User: An aspartate on a helix of my target is modelled against arginines from my nanobody. The target is a ubiquitin-like domain-containing protein from Tulasnella calospora MUT 4182. What does the rest of the interface look like?

Target: MSDFKLIVTDKLGRQVTVTANPSTTVDQLKELVADKTGLSGPEIILGKKNTYVIYSNGTATLSNYKIDERTPLFMRQ

Starting nanobody: QVQLQESGGGLVQAGGSLRLSCAAAGRTFSLRAMGWFRQAPGKEREFVGTMSLRSGLTYYADSVKGRFIISRDNAKNTVYLQMNSLKPEDTAVYYCAAGLSFSITASEYKYWGQGTQVTVSS

Folding the sequences together gives this model.
Amino acid sequence: MSDFKLIVTDKLGRQVTVTANPSTTVDQLKELVADKTGLSGPEIILGKKNTYVIYSNGTATLSNYKIDERTPLFMRQ
Amino acid sequence: QVQLQESGGGLVQAGGSLRLSCAAAGRTFSLRAMGWFRQAPGKEREFVGTMSLRSGLTYYADSVKGRFIISRDNAKNTVYLQMNSLKPEDTAVYYCAAGLSFSITASEYKYWGQGTQVTVSS
């Protein structure tokens, strides 16, 4: 599986870029962004940007949620 | 500054186990992740696995998932790589890395050990 970059935007419009792959879990993705934002990974809520979709299953993979390098992501607390 | 010291490499038969250690010394309180990369002769360095020092969450390369286990001893600023069910293709120099972000990308790791050789014979 190939690595790809994801862009995650917070409520202030700040963007964080991380490298992940299709087998990355939502919990792992939260941890990948945590240190770049100063937030605790478990406190991060990830969703699809400009929608009401929330990726709430921490053990689900990015491929399970059909997240790829073209999926714009949003994070909040 | 942070200094990393690896130990535990060596020669092992296929199917065997080894445990690598990486001790961090110096100004370690800012570290967020410690992990392992490896480089076989003639190949590019590849990600093996990493651990968040904040949460303990681990992340492994698919090629080692289920066989390698990262653990730590917080009292000693030491991270371990337990390598089980070793295969000849695991033969490489293994590097400990530490950085300010949990990441699978080598360039995000600021501090590196000298490397320890692991050789798996058939």

Reply: Every structure and binding effect here is computed, not measured. Numbering runs sequentially along each chain, without an antibody scheme.

That aspartate is target D35, which forms salt bridges with binder R32 in CDR1 and R54 in CDR2. Elsewhere, CDR2 meets target N21, T24, Q28 and E31, while CDR3 reaches target T19, E31, L32, D35 and K36. Binder framework residue D62 hydrogen-bonds to target S23. Each substitution goes into the template, the best design so far.

User: Which direction does binding move with S103T?

Reply: Sharply downward, by prediction. Binder S103 in CDR3 only grazes target L32, yet with threonine there is no reliable docking. The contacts don't explain this, though a branched side chain may strain the loop.

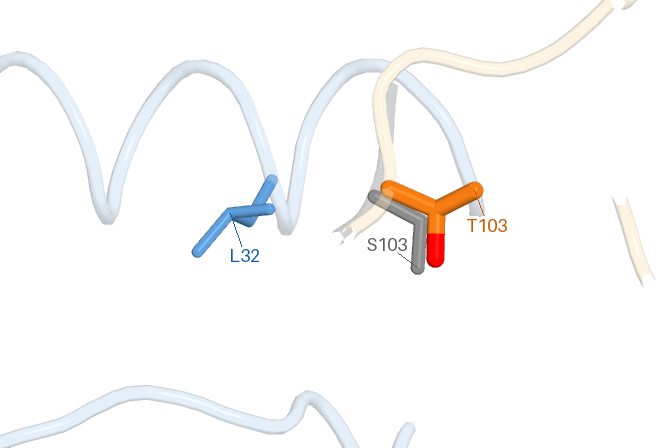
S103T beside target L32, with the old side chain gray, the new one orange and target residues blue. Dashes in these pictures mark polar contacts in a single prediction; the text follows the consensus of the predictions, so the two can differ.

User: Can I order S30I with G99A without worrying about losing binding?

Reply: No, predicted binding drops steeply. Neither binder S30 in CDR1 nor G99 in CDR3 holds a lasting target contact, and the variant cannot be placed with confidence. Loop shape may matter, but the two substitutions can't be separated here.

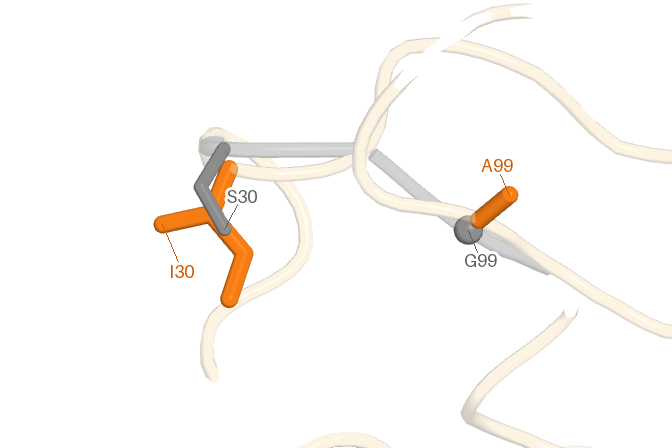
S30I and G99A laid onto the template's pose, with no target residue close enough to draw.

User: Is the S101V and S103T variant predicted to bind the target more strongly?

Reply: No, it appears to bind far more weakly. In the template's CDR3, S101 brushes target D35 and K36, and S103 brushes target L32. The variant has no dependable pose. S103T does this alone, so we learn little about valine at 101.

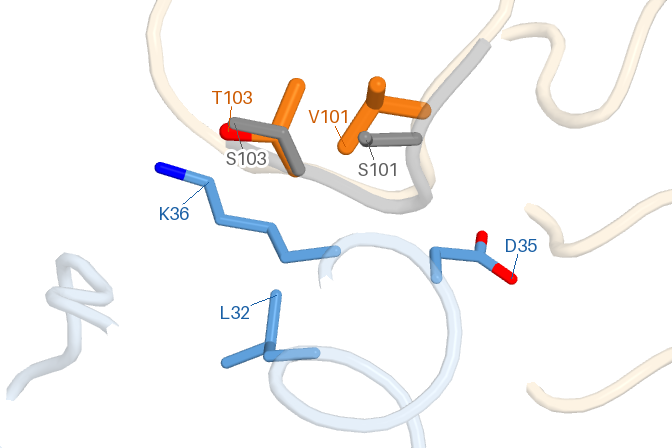
S101V and S103T with target L32, D35 and K36.

User: After T105V, does the binder bind the target more or less avidly?

Reply: Much less avidly, the prediction suggests. Binder T105 in CDR3 makes only glancing contact with target T19, and the valine variant finds no convincing fit. Valine matches threonine's shape but lacks its hydroxyl, which may help organize the loop.

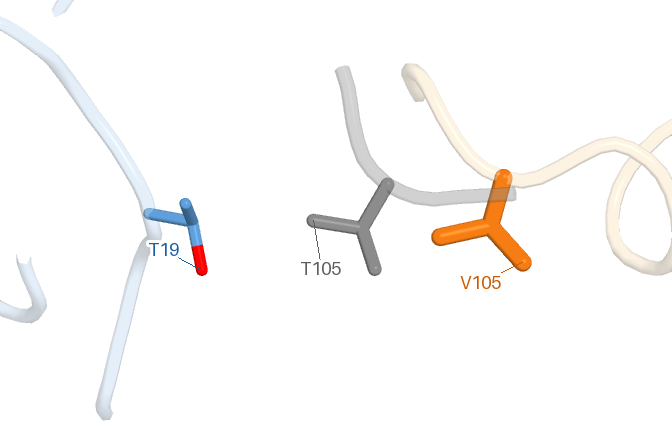
T105V beside target T19.

User: Which way does binding move with R54I?

Reply: Steeply downward in the model. Binder R54 forms a salt bridge with target D35 and a hydrogen bond to the backbone of target L39. Isoleucine's side chain can supply neither, which plausibly explains why the docking becomes uncertain.

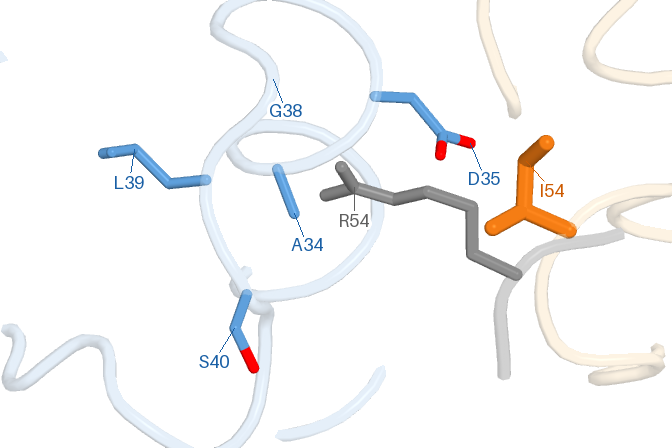
R54I with target A34, D35, G38, L39 and S40.

User: Can I order G99A on its own without losing binding?

Reply: No, a large drop is predicted. Binder G99 has no regular target contact, yet adding a methyl group leaves no trustworthy pose. CDR3 may need glycine's small size or backbone freedom here. This substitution could account for the earlier result with S30I.

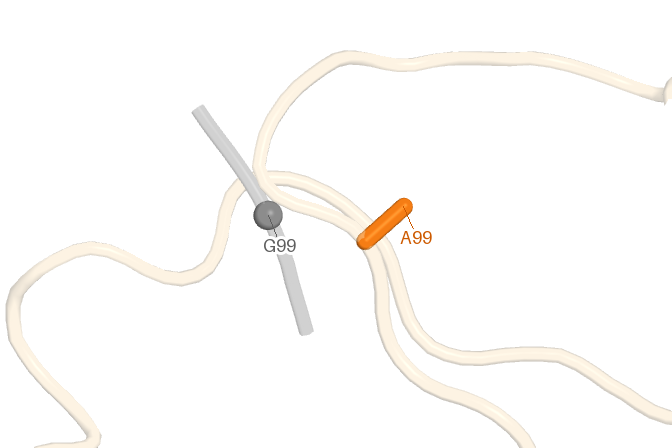
G99A, with no target residue near enough to draw.

User: Is L57I with S103T predicted to bind more strongly?

Reply: No, it appears much weaker. Binder L57 in CDR2 rests against target Q28 and E31, while S103 skims target L32. Isoleucine stays hydrophobic but branches nearer the backbone. The variant docks unreliably, but so does S103T alone, leaving the effect of L57I unknown.

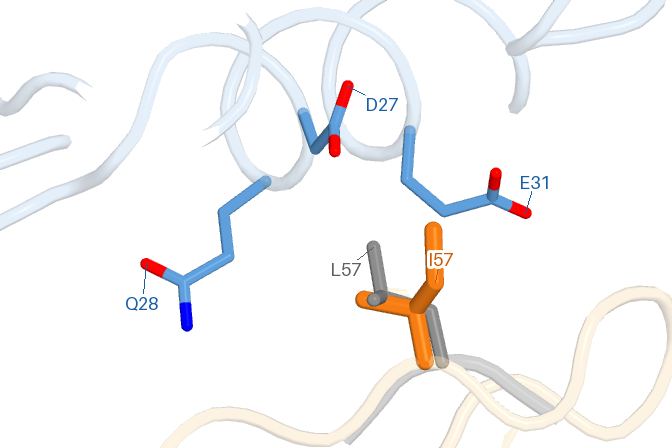
L57I with target D27, Q28 and E31.

User: After S103F and E108D, is binding more or less avid?

Reply: Far less avid, by prediction, with no settled pose. Phenylalanine adds bulk where binder S103 lightly meets target L32. Binder E108 in CDR3 forms a salt bridge with target K36, and aspartate keeps the charge but shortens the reach. Either substitution could be responsible.

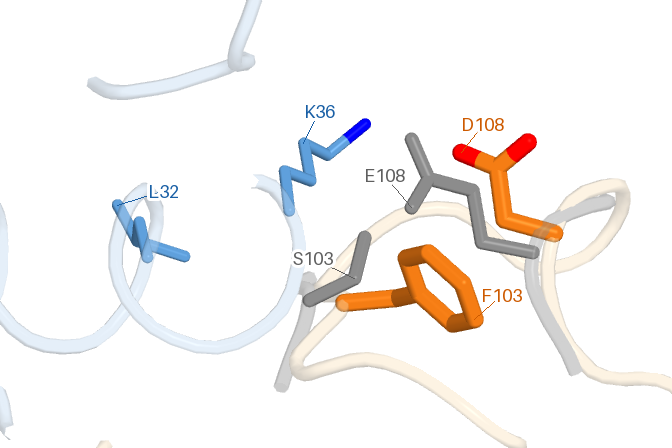
S103F and E108D laid onto the template's pose, with target L32 and K36.

User: Which direction does binding move with K110L?

Reply: Upward, according to the prediction. Position 110 in the binder's CDR3 makes no persistent target contact as lysine or leucine, and binder R54 even loses its hydrogen bond to the backbone of target L39. The contacts don't explain the gain, though leucine may help support the loop. K110L joins the template.

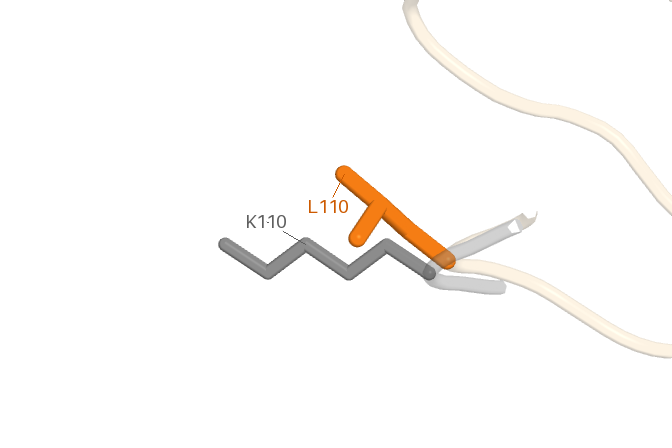
K110L, with no target residue close enough to draw.

User: Can I order T105V on this template without worrying about binding?

Reply: No, predicted binding falls sharply again. Binder T105 still just brushes target T19, and valine again leaves the docking unresolved. The same result on both backgrounds strengthens the inference that the hydroxyl matters.

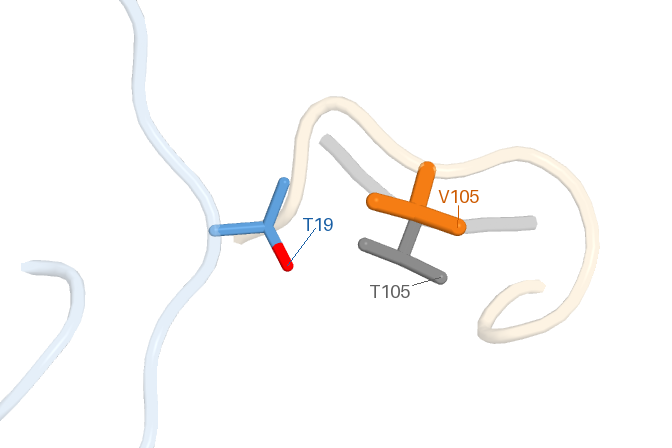
T105V on the K110L template, beside target T19.

User: Is the S30I and S101V variant predicted to bind more strongly?

Reply: Yes, it appears to. Binder position 30 has no stable target contact before or after. At 101, serine's light touch on target D35 and K36 becomes real packing with valine, which can lie against the carbon portions of those charged side chains. That is a plausible source of the gain, though S30I may contribute.

Both enter the template. Their earlier appearances were alongside G99A or S103T, each of which lowers predicted binding alone.

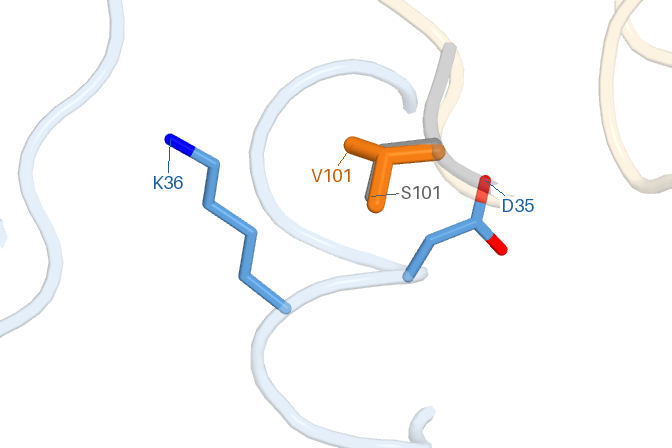
S101V with target D35 and K36.

User: After Y59R, does the binder hold the target more or less avidly?

Reply: Much less avidly, in the model. Binder Y59 in CDR2 hydrogen-bonds to target N21 and T24 and packs against target T24 and Q28. Arginine can donate hydrogen bonds, but it probably cannot replace a rigid ring with a hydroxyl at its tip. No credible pose emerges.

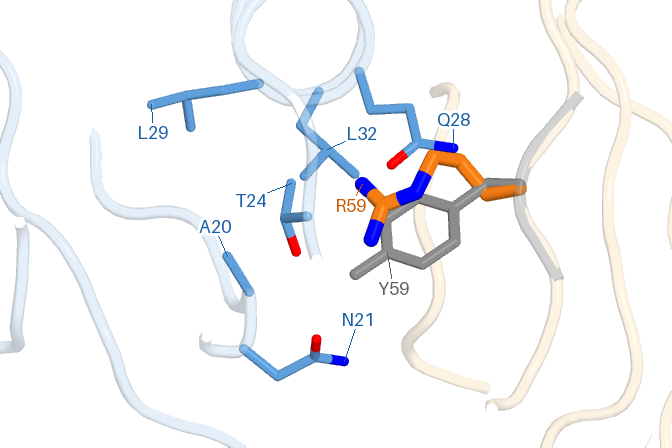
Y59R laid onto the template's pose, with target A20, N21, T24, Q28, L29 and L32.

User: Where does binding go with T105R?

Reply: Its predicted strength falls a long way. Binder T105 has only marginal contact with target T19, and the arginine variant cannot be positioned reliably. Similar-sized valine and long, charged arginine give the same result, suggesting that the loop needs something small and polar here.

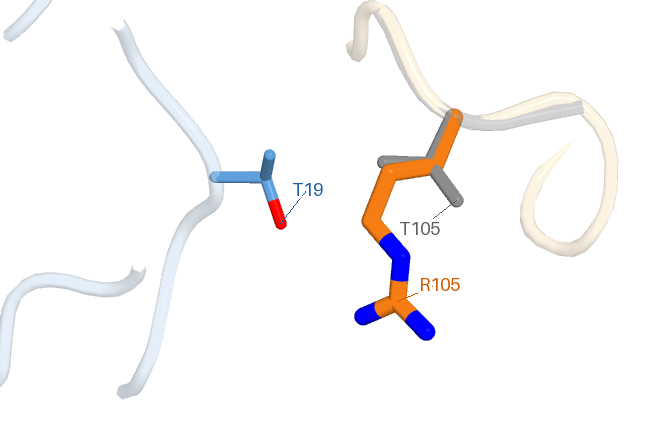
T105R laid onto the template's pose, beside target T19.

User: Can I order S52I and expect to keep binding?

Reply: No, expect a large drop. Binder S52 in CDR2 sits against target E31 and hydrogen-bonds to it. Isoleucine removes the hydroxyl and puts hydrophobic bulk beside a carboxylate, a likely reason the variant has no clear binding pose.

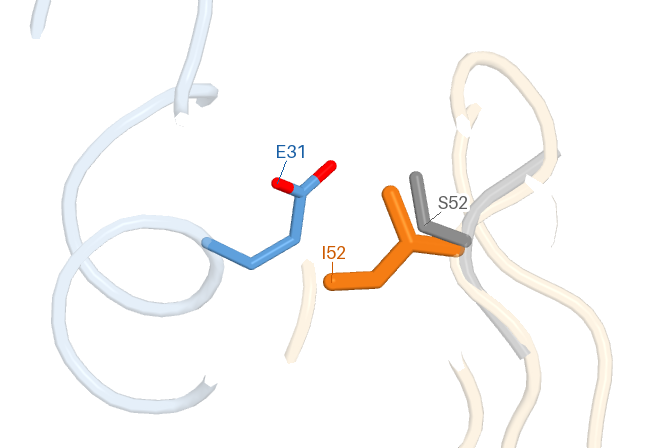
S52I laid onto the template's pose, beside target E31.

User: Is the F29S variant predicted to bind more strongly?

Reply: Yes, it appears stronger. Neither phenylalanine nor serine at binder position 29 in CDR1 keeps contact with the target, so the interface offers no explanation. Removing the ring might let the loop settle differently. F29S is carried into the template.

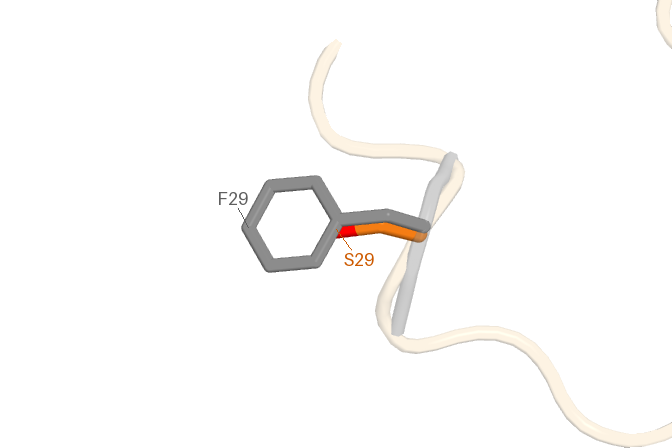
F29S, with no target residue near enough to draw.

User: After T58F and Y59G, is binding more or less avid?

Reply: Far less avid, it seems from the prediction, and the docking is indeterminate. Binder T58 in CDR2 hydrogen-bonds to target Q28 through its backbone, which phenylalanine could in principle still do. Glycine removes the Y59 side chain that engages target N21, T24 and Q28. That loss is the likelier cause, though neither substitution is isolated.

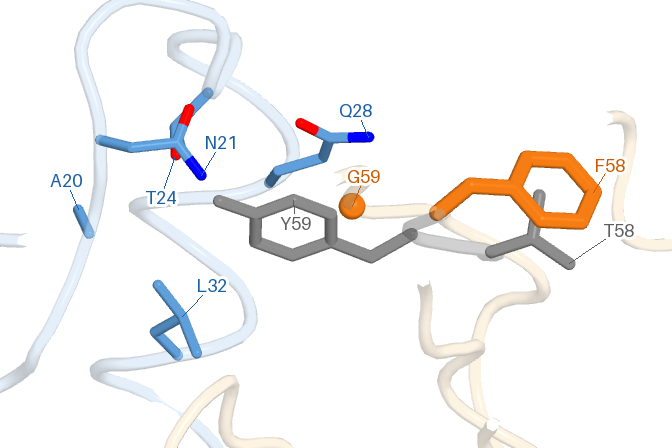
T58F and Y59G with target A20, N21, T24, Q28 and L32.

User: Which direction does binding move with Y59F and F102I?

Reply: Sharply downward, as computed. Binder F59 packs against target Q28 and L32, but lacks tyrosine's hydrogen bonds to target N21 and T24 and its packing on T24. In CDR3, I102 keeps phenylalanine's packing on target E31 and L32 and its backbone hydrogen bond to target D35, and adds packing on D35. Meanwhile, binder R32 stops packing against that aspartate.

The missing hydroxyl would fit the other results at 59, but F102I may share responsibility. The template stays as it is.

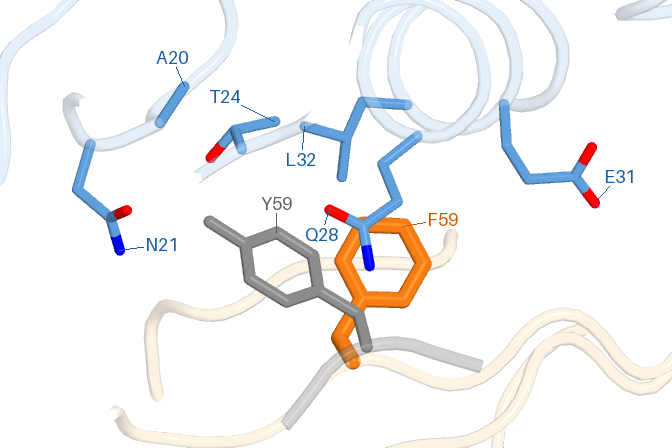
Y59F with target A20, N21, T24, Q28, E31 and L32.

User: Which design is best overall, and what does this target want from a binder?

Reply: The best carries F29S, S30I, S101V and K110L. It is predicted to bind far better than the starting nanobody, with a confidently modelled interface.

Final nanobody: QVQLQESGGGLVQAGGSLRLSCAAAGRTSILRAMGWFRQAPGKEREFVGTMSLRSGLTYYADSVKGRFIISRDNAKNTVYLQMNSLKPEDTAVYYCAAGLVFSITASEYLYWGQGTQVTVSS

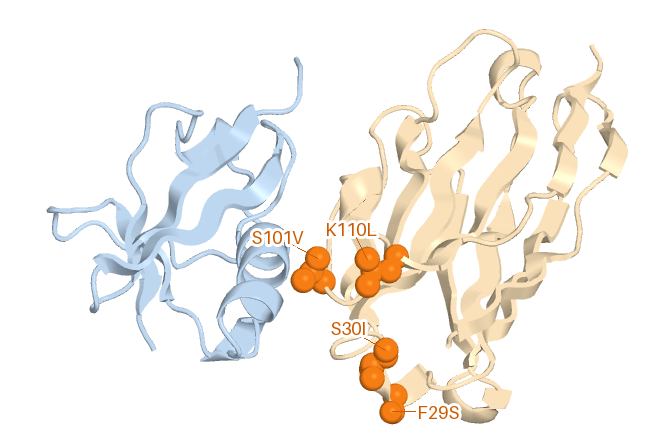
The whole final complex, with the target pale blue, the binder pale orange and side chains that differ from the start as orange spheres.

The predictions favor hydrogen bonds and close packing along the target's helix and the residues just before it. In CDR2, they favor tyrosine at 59, whose hydroxyl and ring together engage target N21, T24 and Q28, and small hydroxyl-bearing side chains at 52 and 55 for target E31. Binder L57 packs on target Q28 and E31, the T58 backbone bonds to target Q28, and framework D62 bonds to target S23.

In CDR3, the favored design places hydrophobic V101 on target D35, F102 on target E31 and L32, and I104 on target T19 and A20, while acidic E108 pairs with target K36. Binder R32 still packs on target D35, although the starting salt bridges to that aspartate are absent from the final model. Arginine remains the safer choice at binder 54, given R54I, even though it has no steady contact there any longer.

The predictions argue against removing the hydroxyl at binder 52, replacing Y59, or altering G99, S103 and T105, which appear to support CDR3 despite little or no target contact. Distance from the target is no guide by itself, since serine at binder 29 and leucine at 110 both improve predicted binding without a steady contact.